# Side-chain swaps in a minibinder against a bacterial DUF302 domain-containing protein

The target is a bacterial DUF302 domain-containing protein.

Target sequence: MSSHGIVRLESPYPFADTVQRLLAAFAEKSIKVFATIDQQAEARAVGLAMPPTTLIVFGNPKAGTPLMLANPQVGVDLPLKVLVCEPEPGQVAVFFTAASELVERHSLSPELAAGLVPAERLIAAVIGKSIGA

Starting binder sequence: SDEAVAEVAENLGIAFRYLRKSAEGLPATLEELKEAREALAEEGGEEAAEEVERLRLHARGFVDNIKESILTIKVLIKTPAFRELLRRVFGIN

Backbone model:
């Protein structure tokens, strides 16, 4: 677990491979990728330097629509996002908002909250990790 | 402007630091890879082959970081702010 409801996982794969593995896993599970934002390239375009950092915005409207009907404000946190970064060379990290944090923040019922768990399990599995129940 | 010149200098520093750290990681990784390949050739086996692949990927990661840092540096040195930095350093009127 990490502080403030953000999960941090260490990836054993290089930065680009980590991004590609996540994208492939989402495609295999028919999870829509709404955007892939290369923050390093965006920073470079305006003359700023930063380490490799890519945000993947993804989701499944079938899971997300019931959540937003139950509490419209949850739409601030949907679609889900996963961040891949390499703050120091050779140290690739993956970050995402914990399902439990979203449940608490938006007072989601256990039935609706169950729809958020598959995403974090998938992310962890891609990089050879597991998330506690 | 003074602000723009300071900004480009700061960002060059960030890019060069990341480049240097990436380059510093590469020789040690290449030496480990050489040793892992020798162990694979001598002992064989799945575990030895997995170690070679792990080190190869690690080395590729450092190379990728070097390439990306160089791209950023190329952008920074072509900015008007960098040209102004050069004018200040070389005294061009």
């Amino acid at each position: 677990m990490s502080s403030h409801g953000i999960v941090r996982l260490e990836s054993p794969y290089p930065f680009a491979d980590t991004v590609q593995r996540l994208l492939a896993a989402f495609a295999e599970k028919s999870i829509k990728v709404f955007a892939t934002i290369d923050q390093q390239a965006e920073a470079r375009a305006v003359g700023l330097a930063m380490p490799p950092t890519t945000l993947i915005v993804f989701g499944n409207p079938k899971a997300g629509t019931p959540l937003m009907l139950a509490n419209p404000q949850v739409g601030v946190d949907l679609p889900l996002k996963v961040l891949v970064c390499e703050p120091e060379p050779g140290q690739v990290a993956v970050f995402f908002t914990a399902a439990s944090e979203l449940v608490e923040r938006h007072s989601l019922s256990p039935e609706l909250a169950a729809g958020l768990v598959p995403a974090e399990r998938l992310i962890a599995a891609v990089i050879g990790k597991s998330i506690g129940a | 402007s003074d602000e723009a010149v300071a900004e480009v200098a700061e960002n060059l520093g960030i890019a060069f630091r990341y480049l240097r750290k990436s380059a510093e990681g590469l020789p040690a990784t290449l030496e480990e890879l050489k040793e892992a390949r020798e162990a694979l050739a001598e002992e064989g086996g799945e575990e030895a082959a997995e170690e070679v692949e792990r080190l190869r990927l690690h080395a590729r990661g450092f190379v990728d970081n070097i390439k990306e840092s160089i791209l950023t540096i190329k952008v920074l040195i072509k900015t008007p702010a960098f040209r102004e930095l050069l004018r200040r350093v070389f005294g061009i009127n």

All structures and binding outcomes described here are computed predictions, not experimental measurements.

## Contacts with target Leu48, Glu86 and Pro89

The first mutant carries Asn65Glu in binder helix 2, where the asparagine hydrogen-bonds to target Glu86. Predicted affinity decreases relative to the parent, the best design so far, which is replaced only when a mutant improves on it. The new glutamate lies against Glu86, probably trading a hydrogen bond for repulsion.

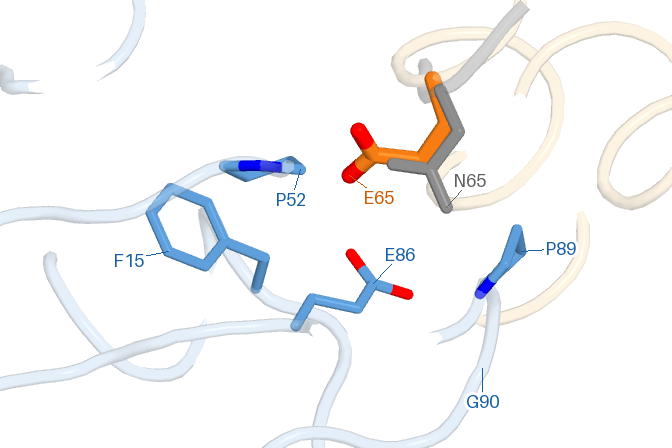
Asn65Glu, with the old side chain in gray, the new one in orange, and target residues including Glu86 in blue. Dashes in these pictures mark polar contacts in a single prediction; some don't hold up in repeat predictions, and the text doesn't count them.

Glu7His alters a helix 1 residue that rests on target Leu48. Predicted affinity is essentially unchanged. The histidine makes no lasting contact, suggesting that the original one contributes little.

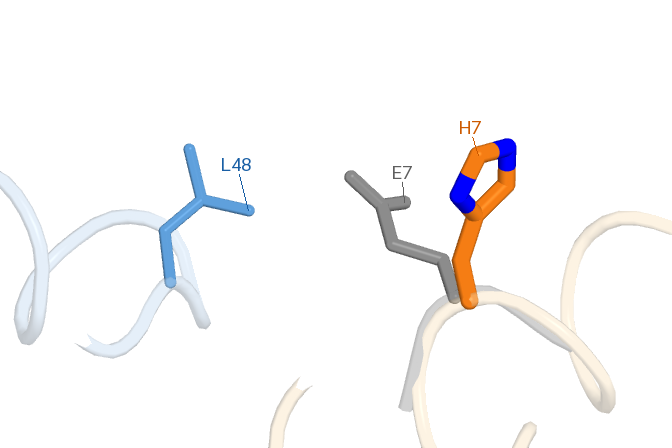
Glu7His with target Leu48.

Further along helix 1, Lys21Trp replaces a lysine lying against target Pro89. This leaves predicted affinity about level. The tryptophan covers target Pro89 and Gly90 and other helix 1 residues gain contacts, but binder Ser22 and Phe62 lose theirs, so gains and losses may cancel.

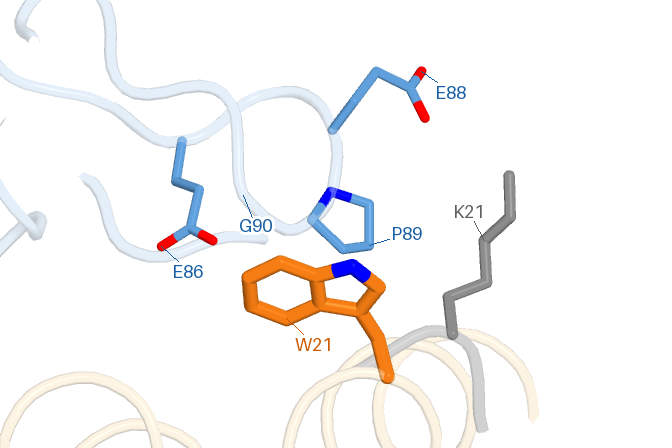
Lys21Trp with target Glu88, Pro89 and Gly90.

## Around target Arg44 and Ala49

The next mutant pairs Asn11Ser with Leu71Phe. Binder Asn11 touches target Leu48 and hydrogen-bonds to the Ala49 backbone, while binder Leu71 leans on target Arg44. Predicted affinity decreases. Both new residues keep these contacts, but binder Glu68 loses its backbone hydrogen bond to Arg44, a possible cause that cannot be assigned to either swap.

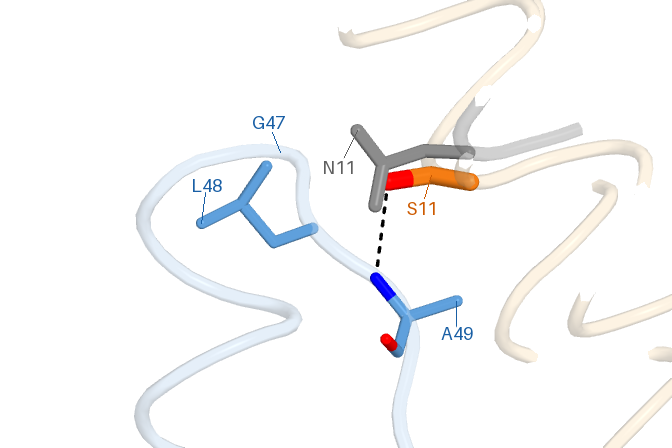
Asn11Ser with target Gly47, Leu48 and Ala49.

Thr72Tyr replaces a helix 2 threonine that hydrogen-bonds to target Arg44 and sits against Ala49. A large decrease in predicted affinity follows. No reliable complex is modelled, plausibly because the aromatic ring cannot fit the space occupied by threonine.

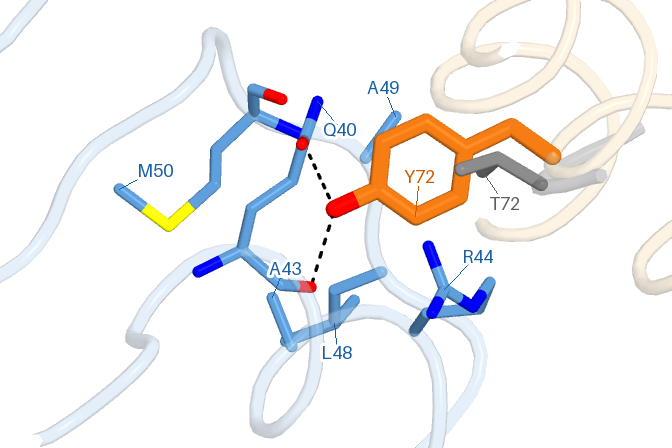
Thr72Tyr with target Gln40, Arg44 and Ala49.

## The target's Pro12–Pro14 and Glu86–Gly90 loops

His58Trp changes a helix 2 residue with no stable target contact. Predicted affinity increases, and this mutant becomes the parent. The tryptophan hydrogen-bonds to the backbone of target Pro12 and lies across Pro12, Tyr13, Pro14, Gly90 and Val92. Its indole, which combines a broad nonpolar face with an NH donor, appears well suited to bridging the two loops.

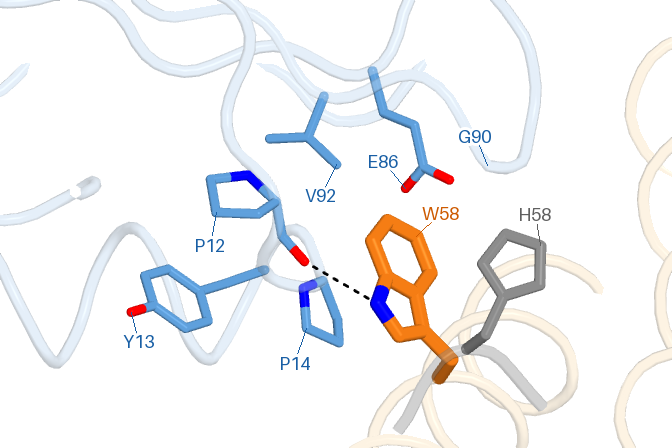
His58Trp with target Pro12, Tyr13, Pro14, Gly90 and Val92.

Asn65Asp and Leu71Lys together replace the asparagine bonded to target Glu86 and the leucine against target Arg44. The pair increases predicted affinity, and both swaps are carried forward. The contacts do not explain this: the aspartate sits near the like-charged Glu86, and the lysine lies along Arg44. Aspartate, being shorter, may suffer less repulsion than glutamate did, or the lysine may offset a cost.

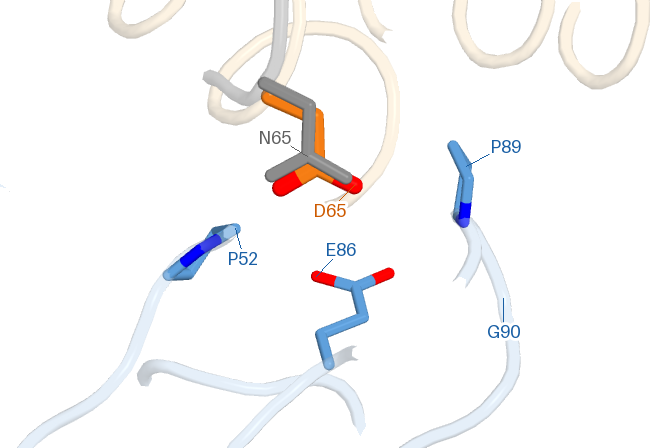
Asn65Asp with target Pro52, Glu86, Pro89 and Gly90.

Phe62Tyr adds a hydroxyl to a helix 2 ring that rests on target Pro89 and Gly90. Predicted affinity holds steady. Tyrosine keeps the same contacts, and its hydroxyl apparently finds no useful partner.

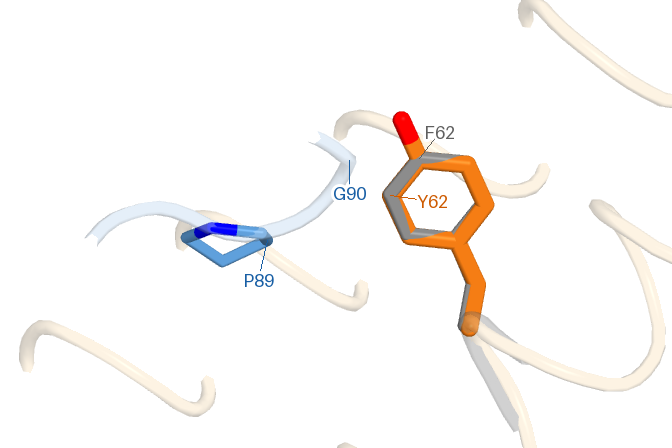
Phe62Tyr with target Pro89 and Gly90.

In the following mutant, Trp58Asn replaces the loop-bridging tryptophan, and Gly61Tyr replaces a helix 2 glycine that only grazes target Pro14. Predicted affinity decreases sharply, and the binder cannot be placed with confidence. Loss of the indole, crowding by the tyrosine, or both could be responsible.

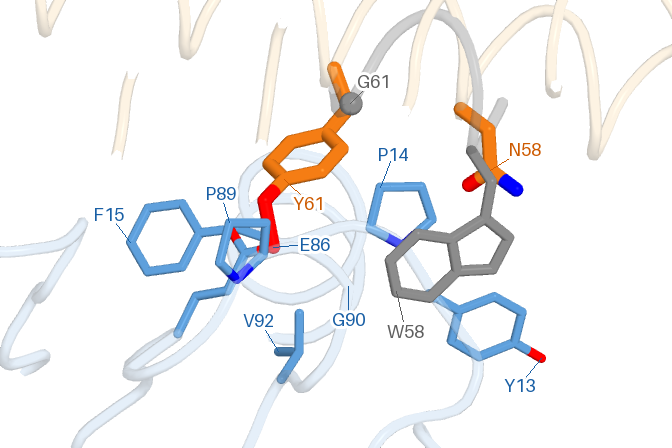
Trp58Asn and Gly61Tyr with target Tyr13, Pro14, Phe15, Gly90 and Val92.

Phe62Trp enlarges the ring lying on target Pro89 and Gly90. There is no appreciable change in predicted affinity. The tryptophan touches the same residues, while binder Ser22 loses contact with target Pro89 and binder Trp58 with target Val92. Extra bulk seems to bring no net benefit here.

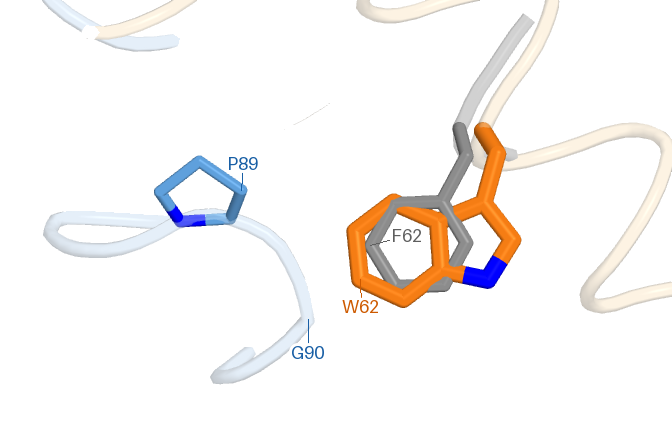
Phe62Trp with target Pro89 and Gly90.

## Target Pro51, Pro52, Pro89 and the flanking surfaces

Tyr18Val and Val75Glu are made together. Binder Tyr18, in helix 1, contacts target Pro51, Pro52, Glu88 and Pro89 and hydrogen-bonds to the Glu86 backbone; binder Val75, in helix 2, touches target Arg44. The result is a large decrease in predicted affinity, with no dependable binding arrangement. Valine probably cannot span the tyrosine's site, although the new glutamate may also contribute.

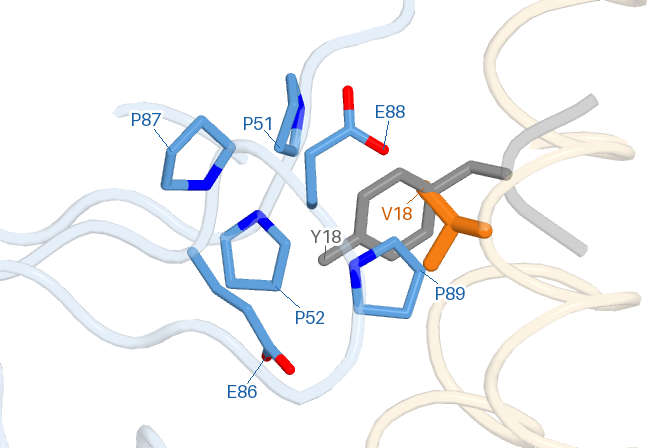
Tyr18Val with target Pro51, Pro52, Glu86, Glu88 and Pro89.

A triple mutant combines Ser22Leu and Gly25Arg in helix 1 with Val89Asn in helix 3. Of the old residues, only Ser22 consistently touches the target, at Pro89. Predicted affinity increases, and all three swaps enter the parent. The leucine rests on target Pro89 and the arginine hydrogen-bonds to that proline's backbone, while the asparagine makes no regular contact. Binder Arg17 loses its salt bridge to target Glu88. Fuller engagement of the proline is a likely explanation, though no swap is tested alone.

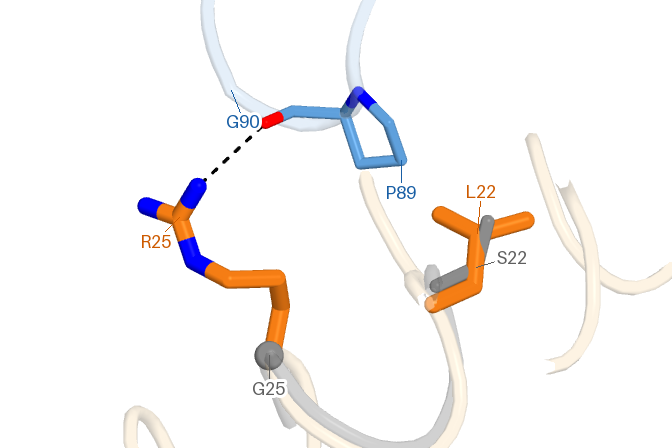
Ser22Leu and Gly25Arg with target Pro89 and Gly90.

Tyr18Ile, a single swap, replaces the ring set among the target's prolines and bonded to its Glu86 backbone. Predicted affinity decreases steeply. Isoleucine reaches only target Met50 and Pro51, suggesting that hydrophobicity cannot substitute for the tyrosine's length and hydroxyl.

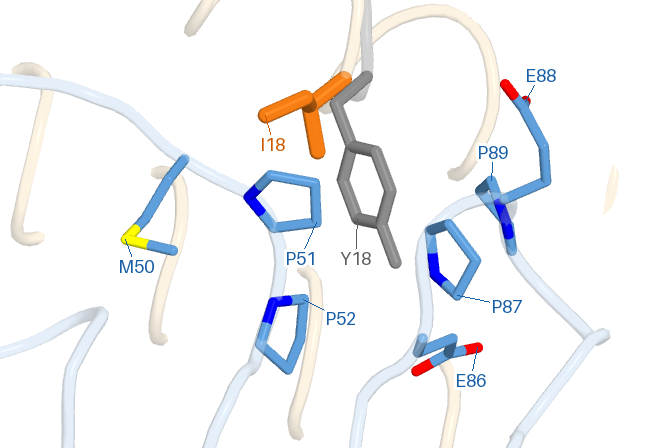
Tyr18Ile with target Met50, Pro51, Pro52, Glu86 and Pro89.

Leu22Phe and Trp58Tyr change the leucine on target Pro89 and the tryptophan spanning the two loops. Together they greatly decrease predicted affinity. The new tyrosine keeps the hydrogen bond to target Pro12 but packs only against Pro14. The phenylalanine spreads onto target Pro52 and Glu86, while binder Tyr18 loses its hydrogen bond and its contacts with target Pro52 and Glu88. Either reduced coverage of the loops or intrusion into the Tyr18 site could account for the result.

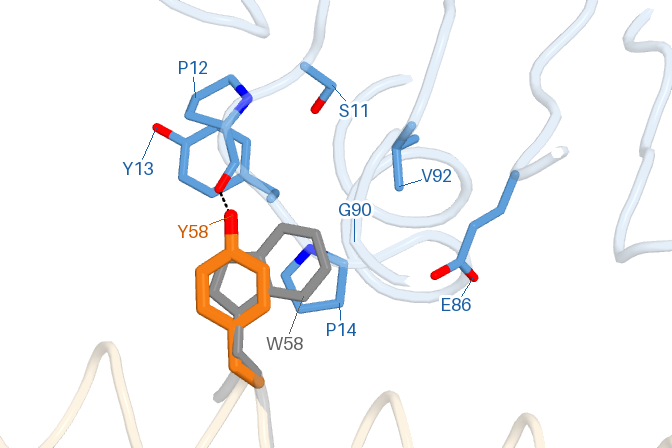
Trp58Tyr with target Pro12, Tyr13, Pro14, Gly90 and Val92.

Another mutant joins Ala15Trp, Trp58Glu and Lys71Asp. In the parent, the helix 1 alanine just brushes target Ala49, the tryptophan bridges the loops, and the lysine lies along target Arg44. The decrease in predicted affinity is large, and no credible complex emerges. Placing a charge on a largely nonpolar patch and bulk in a tight space may both be costly, but the three effects cannot be separated.

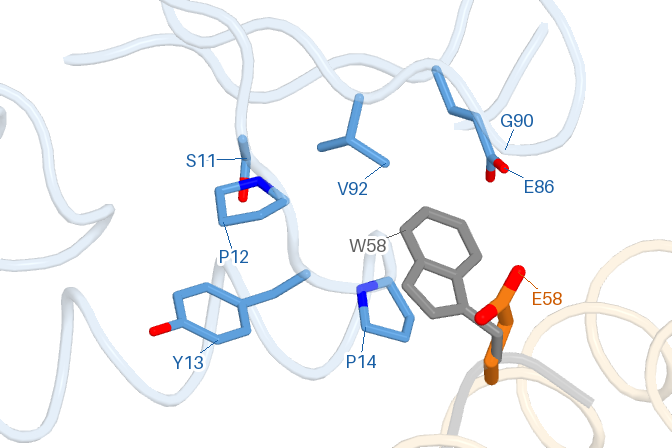
Trp58Glu with target Pro12, Tyr13, Pro14, Gly90 and Val92.

Tyr18Ala puts a methyl group in place of the side chain that contacts target Pro51, Pro52, Glu86, Glu88 and Pro89. Predicted affinity decreases markedly. Alanine makes no persistent contact, the binder shifts on the target, and binder Arg25 loses its hydrogen bond to target Pro89. The tyrosine therefore seems to help position the whole binder.

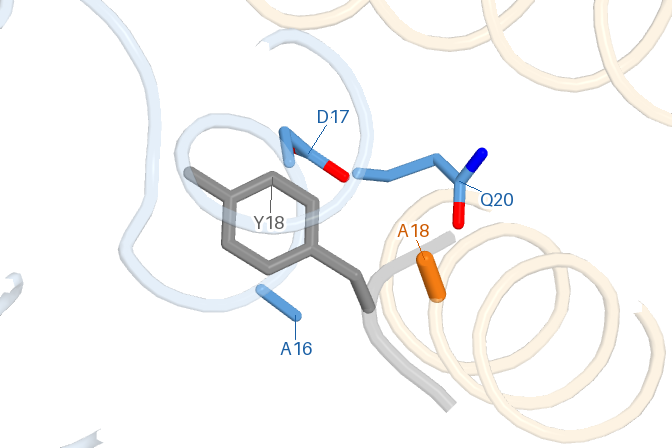
Tyr18Ala, with the old binder laid onto the new pose and target Ala16, Asp17 and Gln20 drawn.

## What the predictions favor

The best design is the mutant that introduces Ser22Leu, Gly25Arg and Val89Asn on top of His58Trp, Asn65Asp and Leu71Lys. Its predicted affinity is far higher than that of the starting binder, and its interface is modelled with confidence.

Final binder sequence: SDEAVAEVAENLGIAFRYLRKLAERLPATLEELKEAREALAEEGGEEAAEEVERLRLWARGFVDDIKESIKTIKVLIKTPAFRELLRRNFGIN

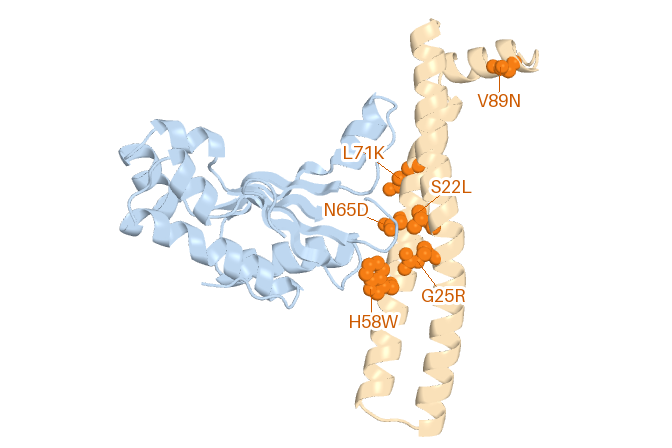
The final complex, with the target in pale blue, the binder in pale orange, and side chains that differ from the start as orange spheres.

The predictions favor two aromatic anchors, each combining packing against proline with a hydrogen bond to the target backbone. Binder position 18 calls for tyrosine, set among target Pro51, Pro52 and Pro89. Binder position 58 calls for tryptophan, reaching from target Pro12–Pro14 to Gly90 and Val92. Every mutant that replaces either anchor shows a large decrease in predicted affinity, although those replacing Trp58 all carry other swaps.

Around target Pro89, the favored binder has leucine at 22 and a long hydrogen-bond donor, arginine, at 25, supported only as part of a combination. Binder Asp65 and Lys71 are likewise favored as a pair. Position 62 accepts phenylalanine, tyrosine or tryptophan, and positions 7 and 21 tolerate the swaps tried. Near target Arg44, the best design keeps the salt bridge from binder Glu68 and a small hydrogen-bonding threonine at 72.

The predictions argue against small or aliphatic residues at binder position 18, a bulky ring at 72, and glutamate at 65. More tentatively, they also discourage large side chains at 15, 22 and 61, which may crowd the interface or displace its anchors.